# Shaping a minibinder for a mycobacterial sulfate transporter

A leucine on a helix of a Mycobacterium sulfate transporter sits at the heart of the site explored here. Facing it is a 68-residue helical minibinder.

The target sequence, which may be just one domain of the transporter: MSATIARPASNLTPRYRTTAIDCGAAHIRAHCRHLAIVVTIEGTIDAGNIDRVTDYIRQCSLVKNAVVLDLSGVTSFDPSAISMLYVLDDSCRAAGVEWALVPSLHVLDVLGSTGHETVFPLTHSAREALHNFADMISRRRELLLPLIKKTA

The starting binder: SEEEDERELERILRRLRRAHRRARSEEAKRQVRRRAFLAFAYFERRRGGRAPARLRRLFQALQSQARA

Modelled complex:
């Protein structure tokens, strides 16, 4: 007897609207925006949860849109977790998409103390990151328009 | 919260002030000042306004040690 009755209503697109999971002491949310996926992490990223957190953000980076990694709510960030940022950077580069990192004060401090403060594309907020992505798109169009409309 | 960010910035600035005193080269001292500037600027950017006077004075004292 087939017992297939119904699929969960939210199962179709939970990753592209708002999803939330816990990875130990980290709470992770992903929210699909027009220009990007915003992945927000709060709490602690350490050796105990780094593998699960990294896997989650890598899956988010498989979307063809840009990625905002918002760590502004991270209060504890082990230096070994910098590997997560390299994984995301590599994934975005391979996919040809942009990404931005929003640090907390603590994450910014860890990056500075380990010599990584200029390695990643830092921004001050998810809103600023999204604005910058929109500006990049607009600048590319402006550069192309003079070449296309040579009789204007 | 605002209070948590203020406590975190104060902790960072005091630690960087100690690191500046212990630094053995001008390059290391400059790196410490740059880190302090980035943390302070980041704090004010997110707040949308000036840091409390006590934190601004702590930051300014750290920056002025480089000119002494």
């Amino acid at each position: 007897m087939s017992a297939t009755i119904a699929r969960p209503a939210s199962n179709l697109t939970p990753r592209y609207r708002t999803t939330a999971i816990d990875c130990g002491a980290a709470h992770i949310r992903a929210h699909c925006r027009h220009l990007a996926i915003v992945v927000t992490i709060e709490g602690t990223i350490d050796a105990g949860n780094i593998d699960r957190v990294t896997d989650y953000i890598r899956q988010c980076s498989l979307v063809k849109n840009a990625v905002v990694l918002d760590l502004s709510g991270v209060t504890s960030f082990d230096p070994s977790a910098i590997s997560m940022l390299y994984v995301l950077d590599d994934s975005c580069r391979a996919a040809g998409v942009e990404w931005a990192l929003v640090p907390s004060l603590h994450v910014l401090d860890v990056l500075g103390s380990t010599g990584h403060e200029t390695v990643f594309p830092l921004t001050h907020s998810a809103r600023e990151a999204l604005h910058n992505f929109a500006d990049m798109i607009s600048r590319r169009r402006e550069l192309l328009l003079p070449l296309i409309k040579k009789t204007a | 919260s605002e209070e948590e960010d203020e406590r975190e910035l104060e902790r960072i600035l005091r630690r960087l002030r100690r690191a500046h005193r212990r630094a053995r080269s001008e390059e290391a001292k400059r790196q410490v000042r740059r880190r302090a500037f980035l943390a302070f600027a980041y704090f004010e950017r997110r707040r949308g306004g000036r840091a409390p006077a006590r934190l601004r004075r702590l930051f300014q004292a750290l920056q002025s040690q480089a000119r002494a």

Every structure here is a computer model, and every outcome is a prediction drawn from those models, not a measurement.

The leucine is the target's L105, and the binder's first two helices meet it through E8, I12 and F43. All substitutions are in the binder. Each mutant is built from and compared with the parent sequence, meaning the best design so far.

## 1. E8→M/R45→H

The binder's E8, on helix 1, rests against the target's L105. R45, on helix 2, touches the target's H124 and forms a salt bridge with E128. True or false: this pair changes predicted binding very little?

False: predicted binding deteriorates. The mutant cannot be placed reliably on the target. Losing the salt bridge may contribute, but either substitution could be responsible.

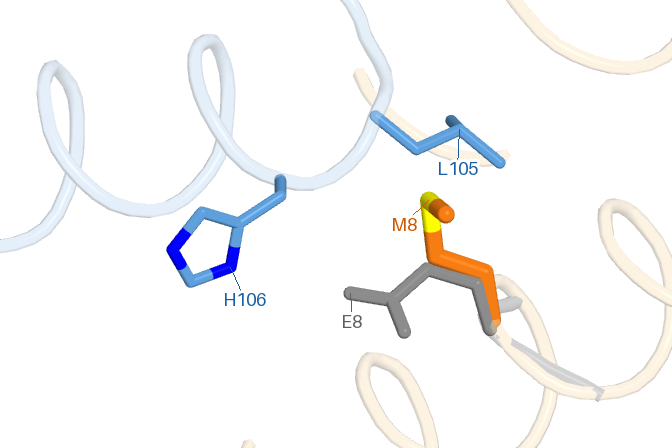
E8→M is overlaid on the parent's pose, with the old side chain gray, the new one orange and target residues L105 and H106 blue. Throughout, dashed lines are the polar contacts of just the one model drawn; the discussion ignores those that don't recur across predictions.

## 2. R35→I/L38→I

On helix 2, R35 pairs with the target's D109 and lies against G112 and S113, while L38 grazes the target's L108. Do two isoleucines hurt or help modeled binding?

They hurt, and no dependable binding arrangement emerges. One plausible reason is that isoleucine has neither the reach nor the charge that arginine offers an aspartate.

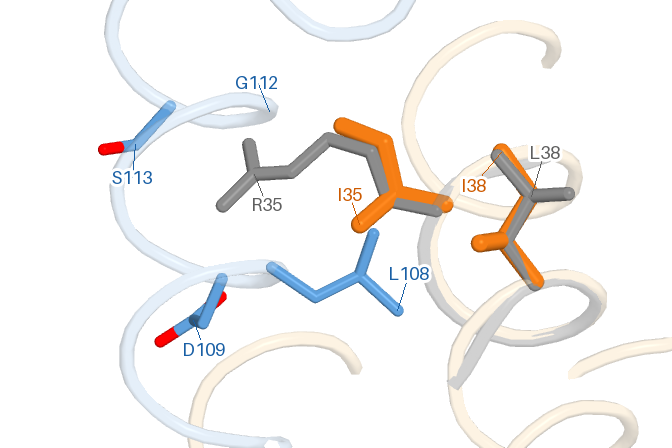
R35→I/L38→I is overlaid on the parent's pose beside target residues L108, D109, G112 and S113.

## 3. R35→S/Y42→N

R35 makes its salt bridge to the target's D109. Further along helix 2, Y42 contacts the target's P103, L108 and H124 and hydrogen-bonds to the P103 backbone. Can you tell whether this mutant loses or gains predicted affinity?

It loses predicted affinity, and its placement is uncertain. These short polar side chains probably cannot cover the surface that an arginine and an aromatic ring do.

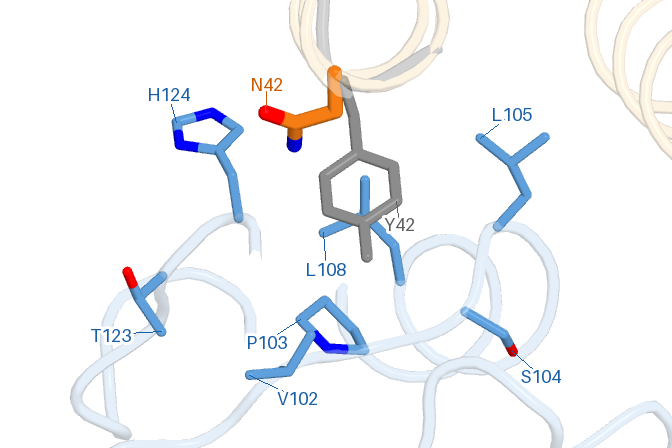
Y42→N is set on the parent's pose among target residues including P103, L105, L108 and H124.

## 4. E8→K/A39→V

E8 leans on the target's L105, and A39, on helix 2, only brushes L105 and L108. Does this pair strengthen the binder's modeled hold?

No, predicted binding weakens, leaving no trustworthy contacts to inspect. The charge reversal may be unwelcome, or branched valine may crowd the two leucines.

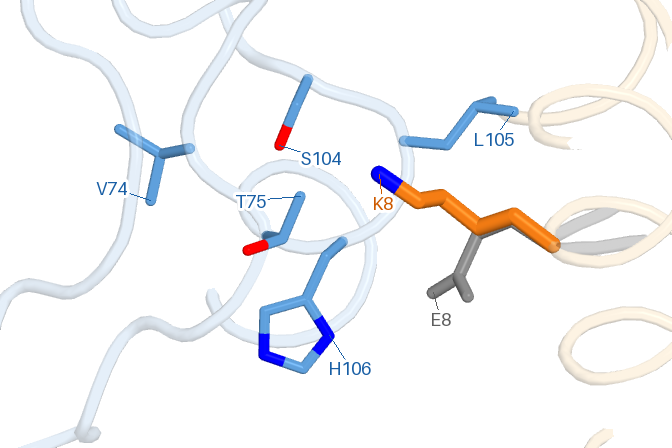
E8→K appears on the parent's pose near target residues including T75, L105 and H106.

## 5. E4→R/L38→F

E4, early in helix 1, has no steady contact with the target, and L38 only just reaches the target's L108. True or false: predicted binding stays about the same?

False: predicted binding improves, and this mutant becomes the parent sequence. R4 meets the target's T75, F38 settles against L108, E117 and L122, and the binder's R35 gains a hydrogen bond to S113. Both larger side chains seem to extend the interface, so neither earns sole credit.

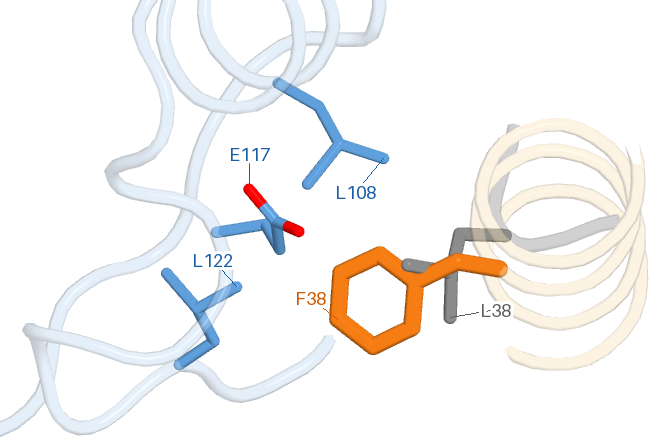
L38→F is shown with target residues L108, E117 and L122.

## 6. R34→E/F38→A

R34, on helix 2, originally paired with the target's E117 but now lacks a steady partner. F38 touches the target's L108, E117 and L122. Would you say these substitutions hurt or help predicted binding?

They hurt badly, and the model finds no reliable fit. Alanine removes the ring's packing surface, and the new glutamate may repel E117.

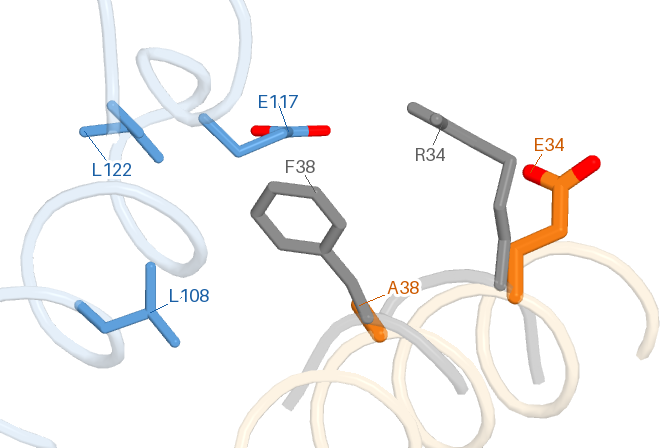
R34→E/F38→A is laid on the parent's pose beside target residues L108, E117 and L122.

## 7. R35→Q/R45→N

In this parent, R35 touches the target's G112 and hydrogen-bonds to S113, while R45 meets the target's H124 and E128. Is predicted affinity lost or gained with two amides?

It is lost, and the mutant's position is unclear. Removing two positive charges plausibly makes the binder a poorer match for a surface carrying D109, E117 and E128.

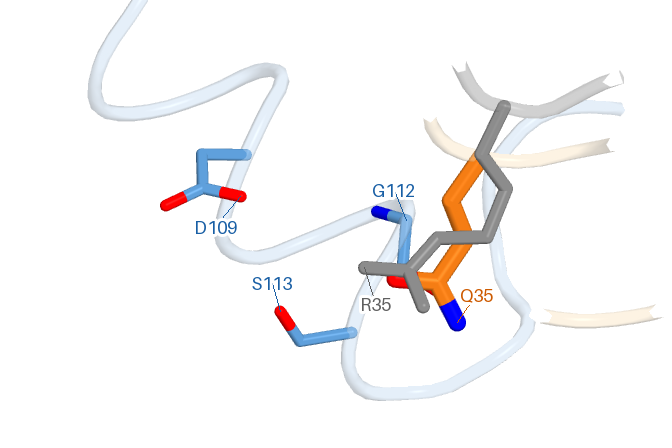
R35→Q is shown with target residues D109, G112 and S113.

## 8. A39→G/Y42→F

A39 skims the target's L105 and L108. Y42 lies against both, along with P103 and H124, and hydrogen-bonds to the P103 backbone. Does trimming a methyl and a hydroxyl strengthen the modeled hold?

Yes, predicted binding is far stronger, and both substitutions carry forward. G39 stays in light contact, while F42 keeps the ring's neighbors, adds the target's T123 and gives up the hydrogen bond. The binder's R46 now bonds to the H124 backbone, although R35 loses its bond to S113 and R45 its salt bridge. Either trim may let helix 2 seat more snugly.

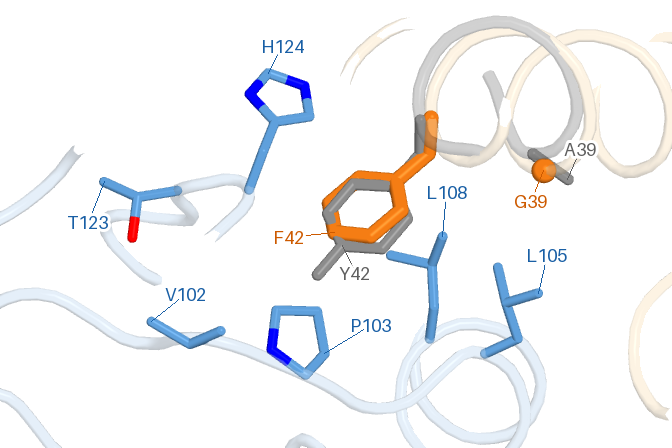
A39→G/Y42→F is shown with target residues V102, P103, L105, L108, T123 and H124.

## 9. F38→L/R45→I

F38 covers the target's L108, E117 and L122, and R45 now touches only the target's H124. True or false: this pair makes little difference to computed binding?

False: computed binding deteriorates. L38 retains just E117, while I45 still meets H124. Elsewhere, the binder's L9 gains contact with L105, but D5 loses L105, I12 loses D109 and R46 loses its backbone bond. Such scattered changes suggest that the whole binder shifts, for which either substitution could be responsible.

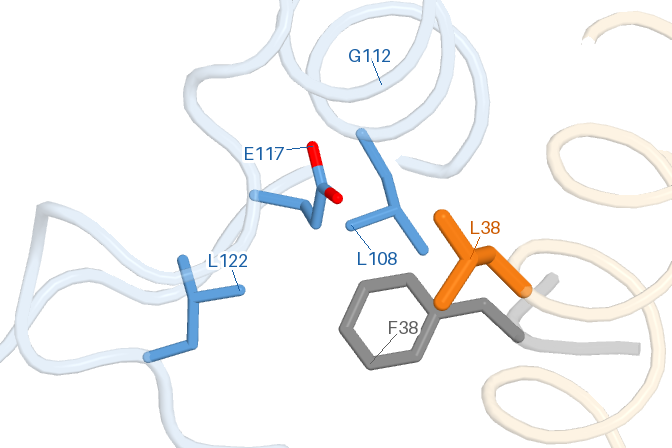
F38→L is shown with target residues L108, G112, E117 and L122.

## 10. I12→A/F42→Y

I12, on helix 1, presses against the target's L105 and D109. F42 nestles among the target's P103, L105, L108, T123 and H124. Does the pair hurt or help in the model?

It hurts predicted binding severely, with no convincing placement. Alanine probably leaves L105 less covered, and the restored hydroxyl may not suit the way this parent sits.

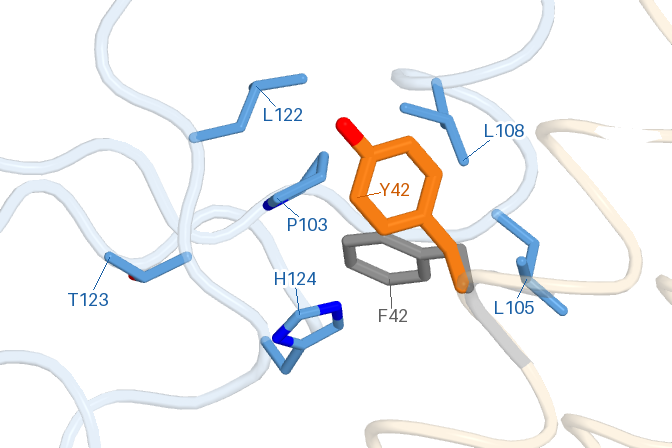
F42→Y is overlaid on the parent's pose among target residues including P103, L108, T123 and H124.

## 11. L16→K/F38→L

L16, on helix 1, makes no consistent target contact, whereas F38 meets the target's L108, E117 and L122. Could you say whether predicted affinity falls or rises?

It falls steeply, and the model offers no dependable contacts to explain why. Lysine might disturb packing between the binder's own helices, but its effect cannot be separated from that of the smaller residue at 38.

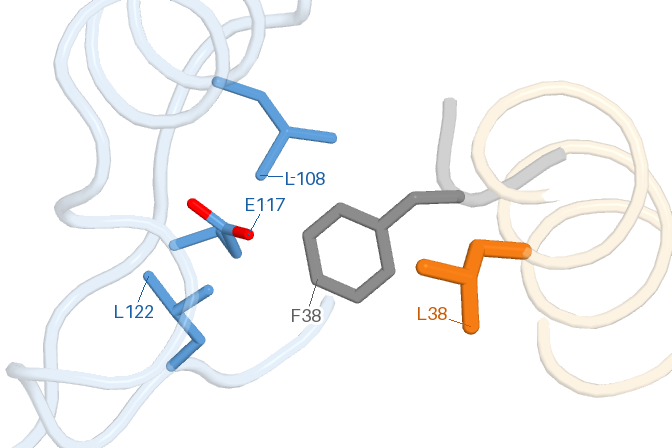
F38→L is set on the parent's pose next to target residues L108, E117 and L122.

## 12. R15→N/R45→W

R15 reaches from helix 1 to form a salt bridge with the target's D109, and R45 lies along the target's H124. Does this pair tighten the predicted grip?

No, modeled binding gets much weaker, and the arrangement is uncertain. Neutral asparagine cannot replace the salt bridge, and tryptophan may be awkwardly bulky beside H124.

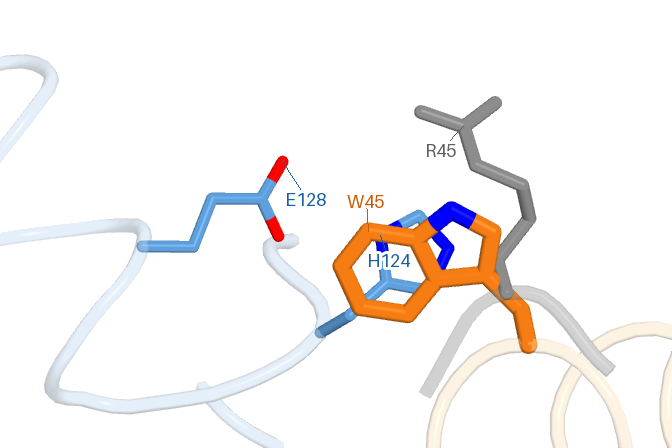
R45→W is shown with target residues H124 and E128.

## 13. E8→Q/F38→L

In this parent, E8 touches the target's L105 and hydrogen-bonds to the backbone of L105 and H106. F38 still spans the target's L108, E117 and L122. True or false: predicted binding hardly moves?

False: predicted binding improves, making this the new parent sequence. Q8 keeps the same contacts, and L38 holds L108 and E117 but not L122, so the contacts do not explain the gain. Since F38→L also appears in two losing mutants, glutamine may be the helpful change, perhaps because a neutral amide is easier to bury than a charge. No mutant tests it alone.

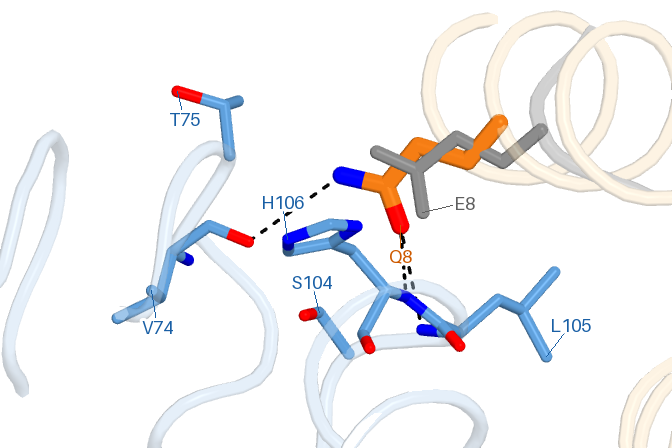
E8→Q is shown with target residues V74, T75, S104, L105 and H106.

## 14. R35→H/R45→N

R35 here pairs with the target's D109 and lies across G112 and S113, while R45 touches the target's H124. Do these shorter side chains hurt or help computed binding?

They hurt greatly, and the mutant has no well-defined position. Histidine is mostly uncharged at neutral pH, so it probably serves D109 poorly. Shortening residue 45 may add to the loss.

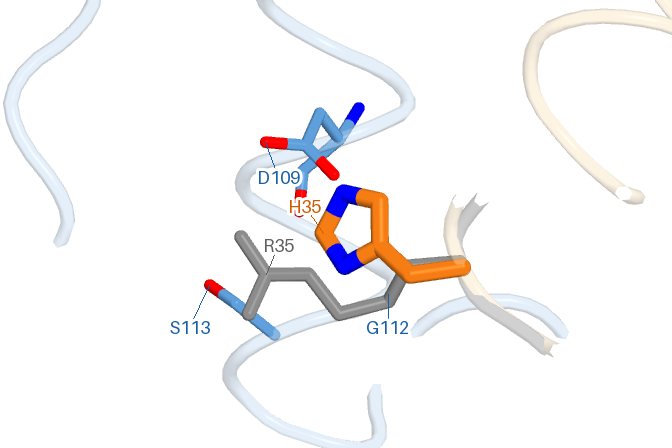
R35→H appears on the parent's pose with target residues D109, G112 and S113.

## 15. Q8→E/L9→M

Q8 bonds to the target's backbone at L105 and H106, and its helix 1 neighbor L9 grazes L105. Which way would you expect predicted affinity to go?

It drops sharply. E8 still touches L105 but bonds only to H106. M9 makes fuller contact with L105, yet the binder's D5 loses that leucine and I12 loses D109. The restored charge, the longer methionine or both may nudge helix 1 out of place.

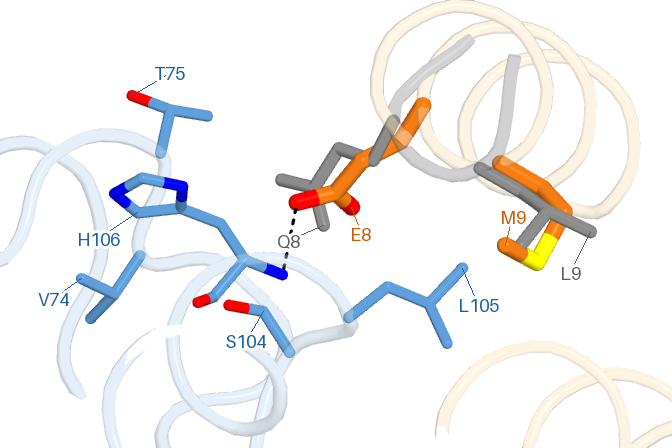
Q8→E/L9→M is shown with target residues V74, T75, S104, L105 and H106.

## 16. L16→N/R35→L

L16 now brushes the target's D109, and R35 forms a salt bridge to the same aspartate while touching G112 and S113. Does this pair strengthen the modeled hold?

No, predicted binding is far weaker, with no reliable fit. Leucine cannot pair with D109, and asparagine, a poor helix former, may unsettle helix 1.

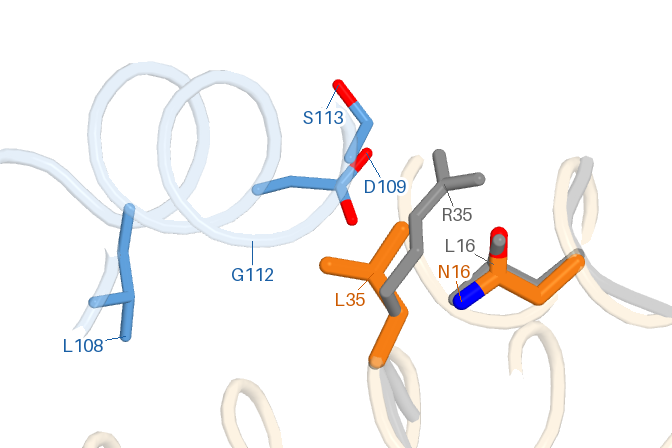
L16→N/R35→L is laid on the parent's pose beside target residues L108, D109, G112 and S113.

## What this target wants from a binder

The best design is mutant 13, which carries E4→R/E8→Q/A39→G/Y42→F, with position 38 back at its original leucine. It is predicted to bind far better than the starting design, and its interface is modeled with confidence.

Its sequence: SEERDERQLERILRRLRRAHRRARSEEAKRQVRRRAFLGFAFFERRRGGRAPARLRRLFQALQSQARA

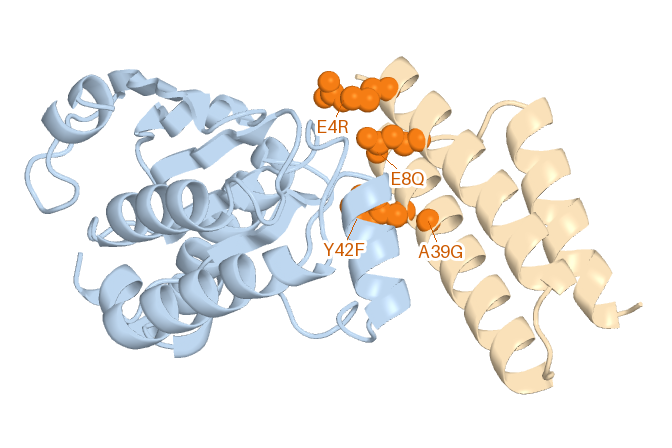
The whole final complex shows the target in pale blue and the binder in pale orange, with side chains that differ from the start as orange spheres.

The predictions favor a close hydrophobic fit around the target's L105 and L108, supplied by the binder's I12, L38, F42 and F43. The one large gain comes from phenylalanine at 42 together with glycine at 39. Position 38 can take leucine or phenylalanine, depending on the accompanying substitutions.

Around that core, they favor arginines at binder positions 15 and 35 to pair with the target's D109, and at 45 and 46 to lie against H124. The target's backbone offers further anchors: R46 bonds to it at P103 and H124, and a neutral glutamine at 8 does so at L105 and H106.

Because the substitutions come in pairs, warnings about single positions are inferences. Still, every mutant that replaces R15, R35 or R45 is predicted to bind worse. The models also argue against alanine at 12 or 38, asparagine at 42, a polar residue at 16, and added negative charge facing this acidic surface.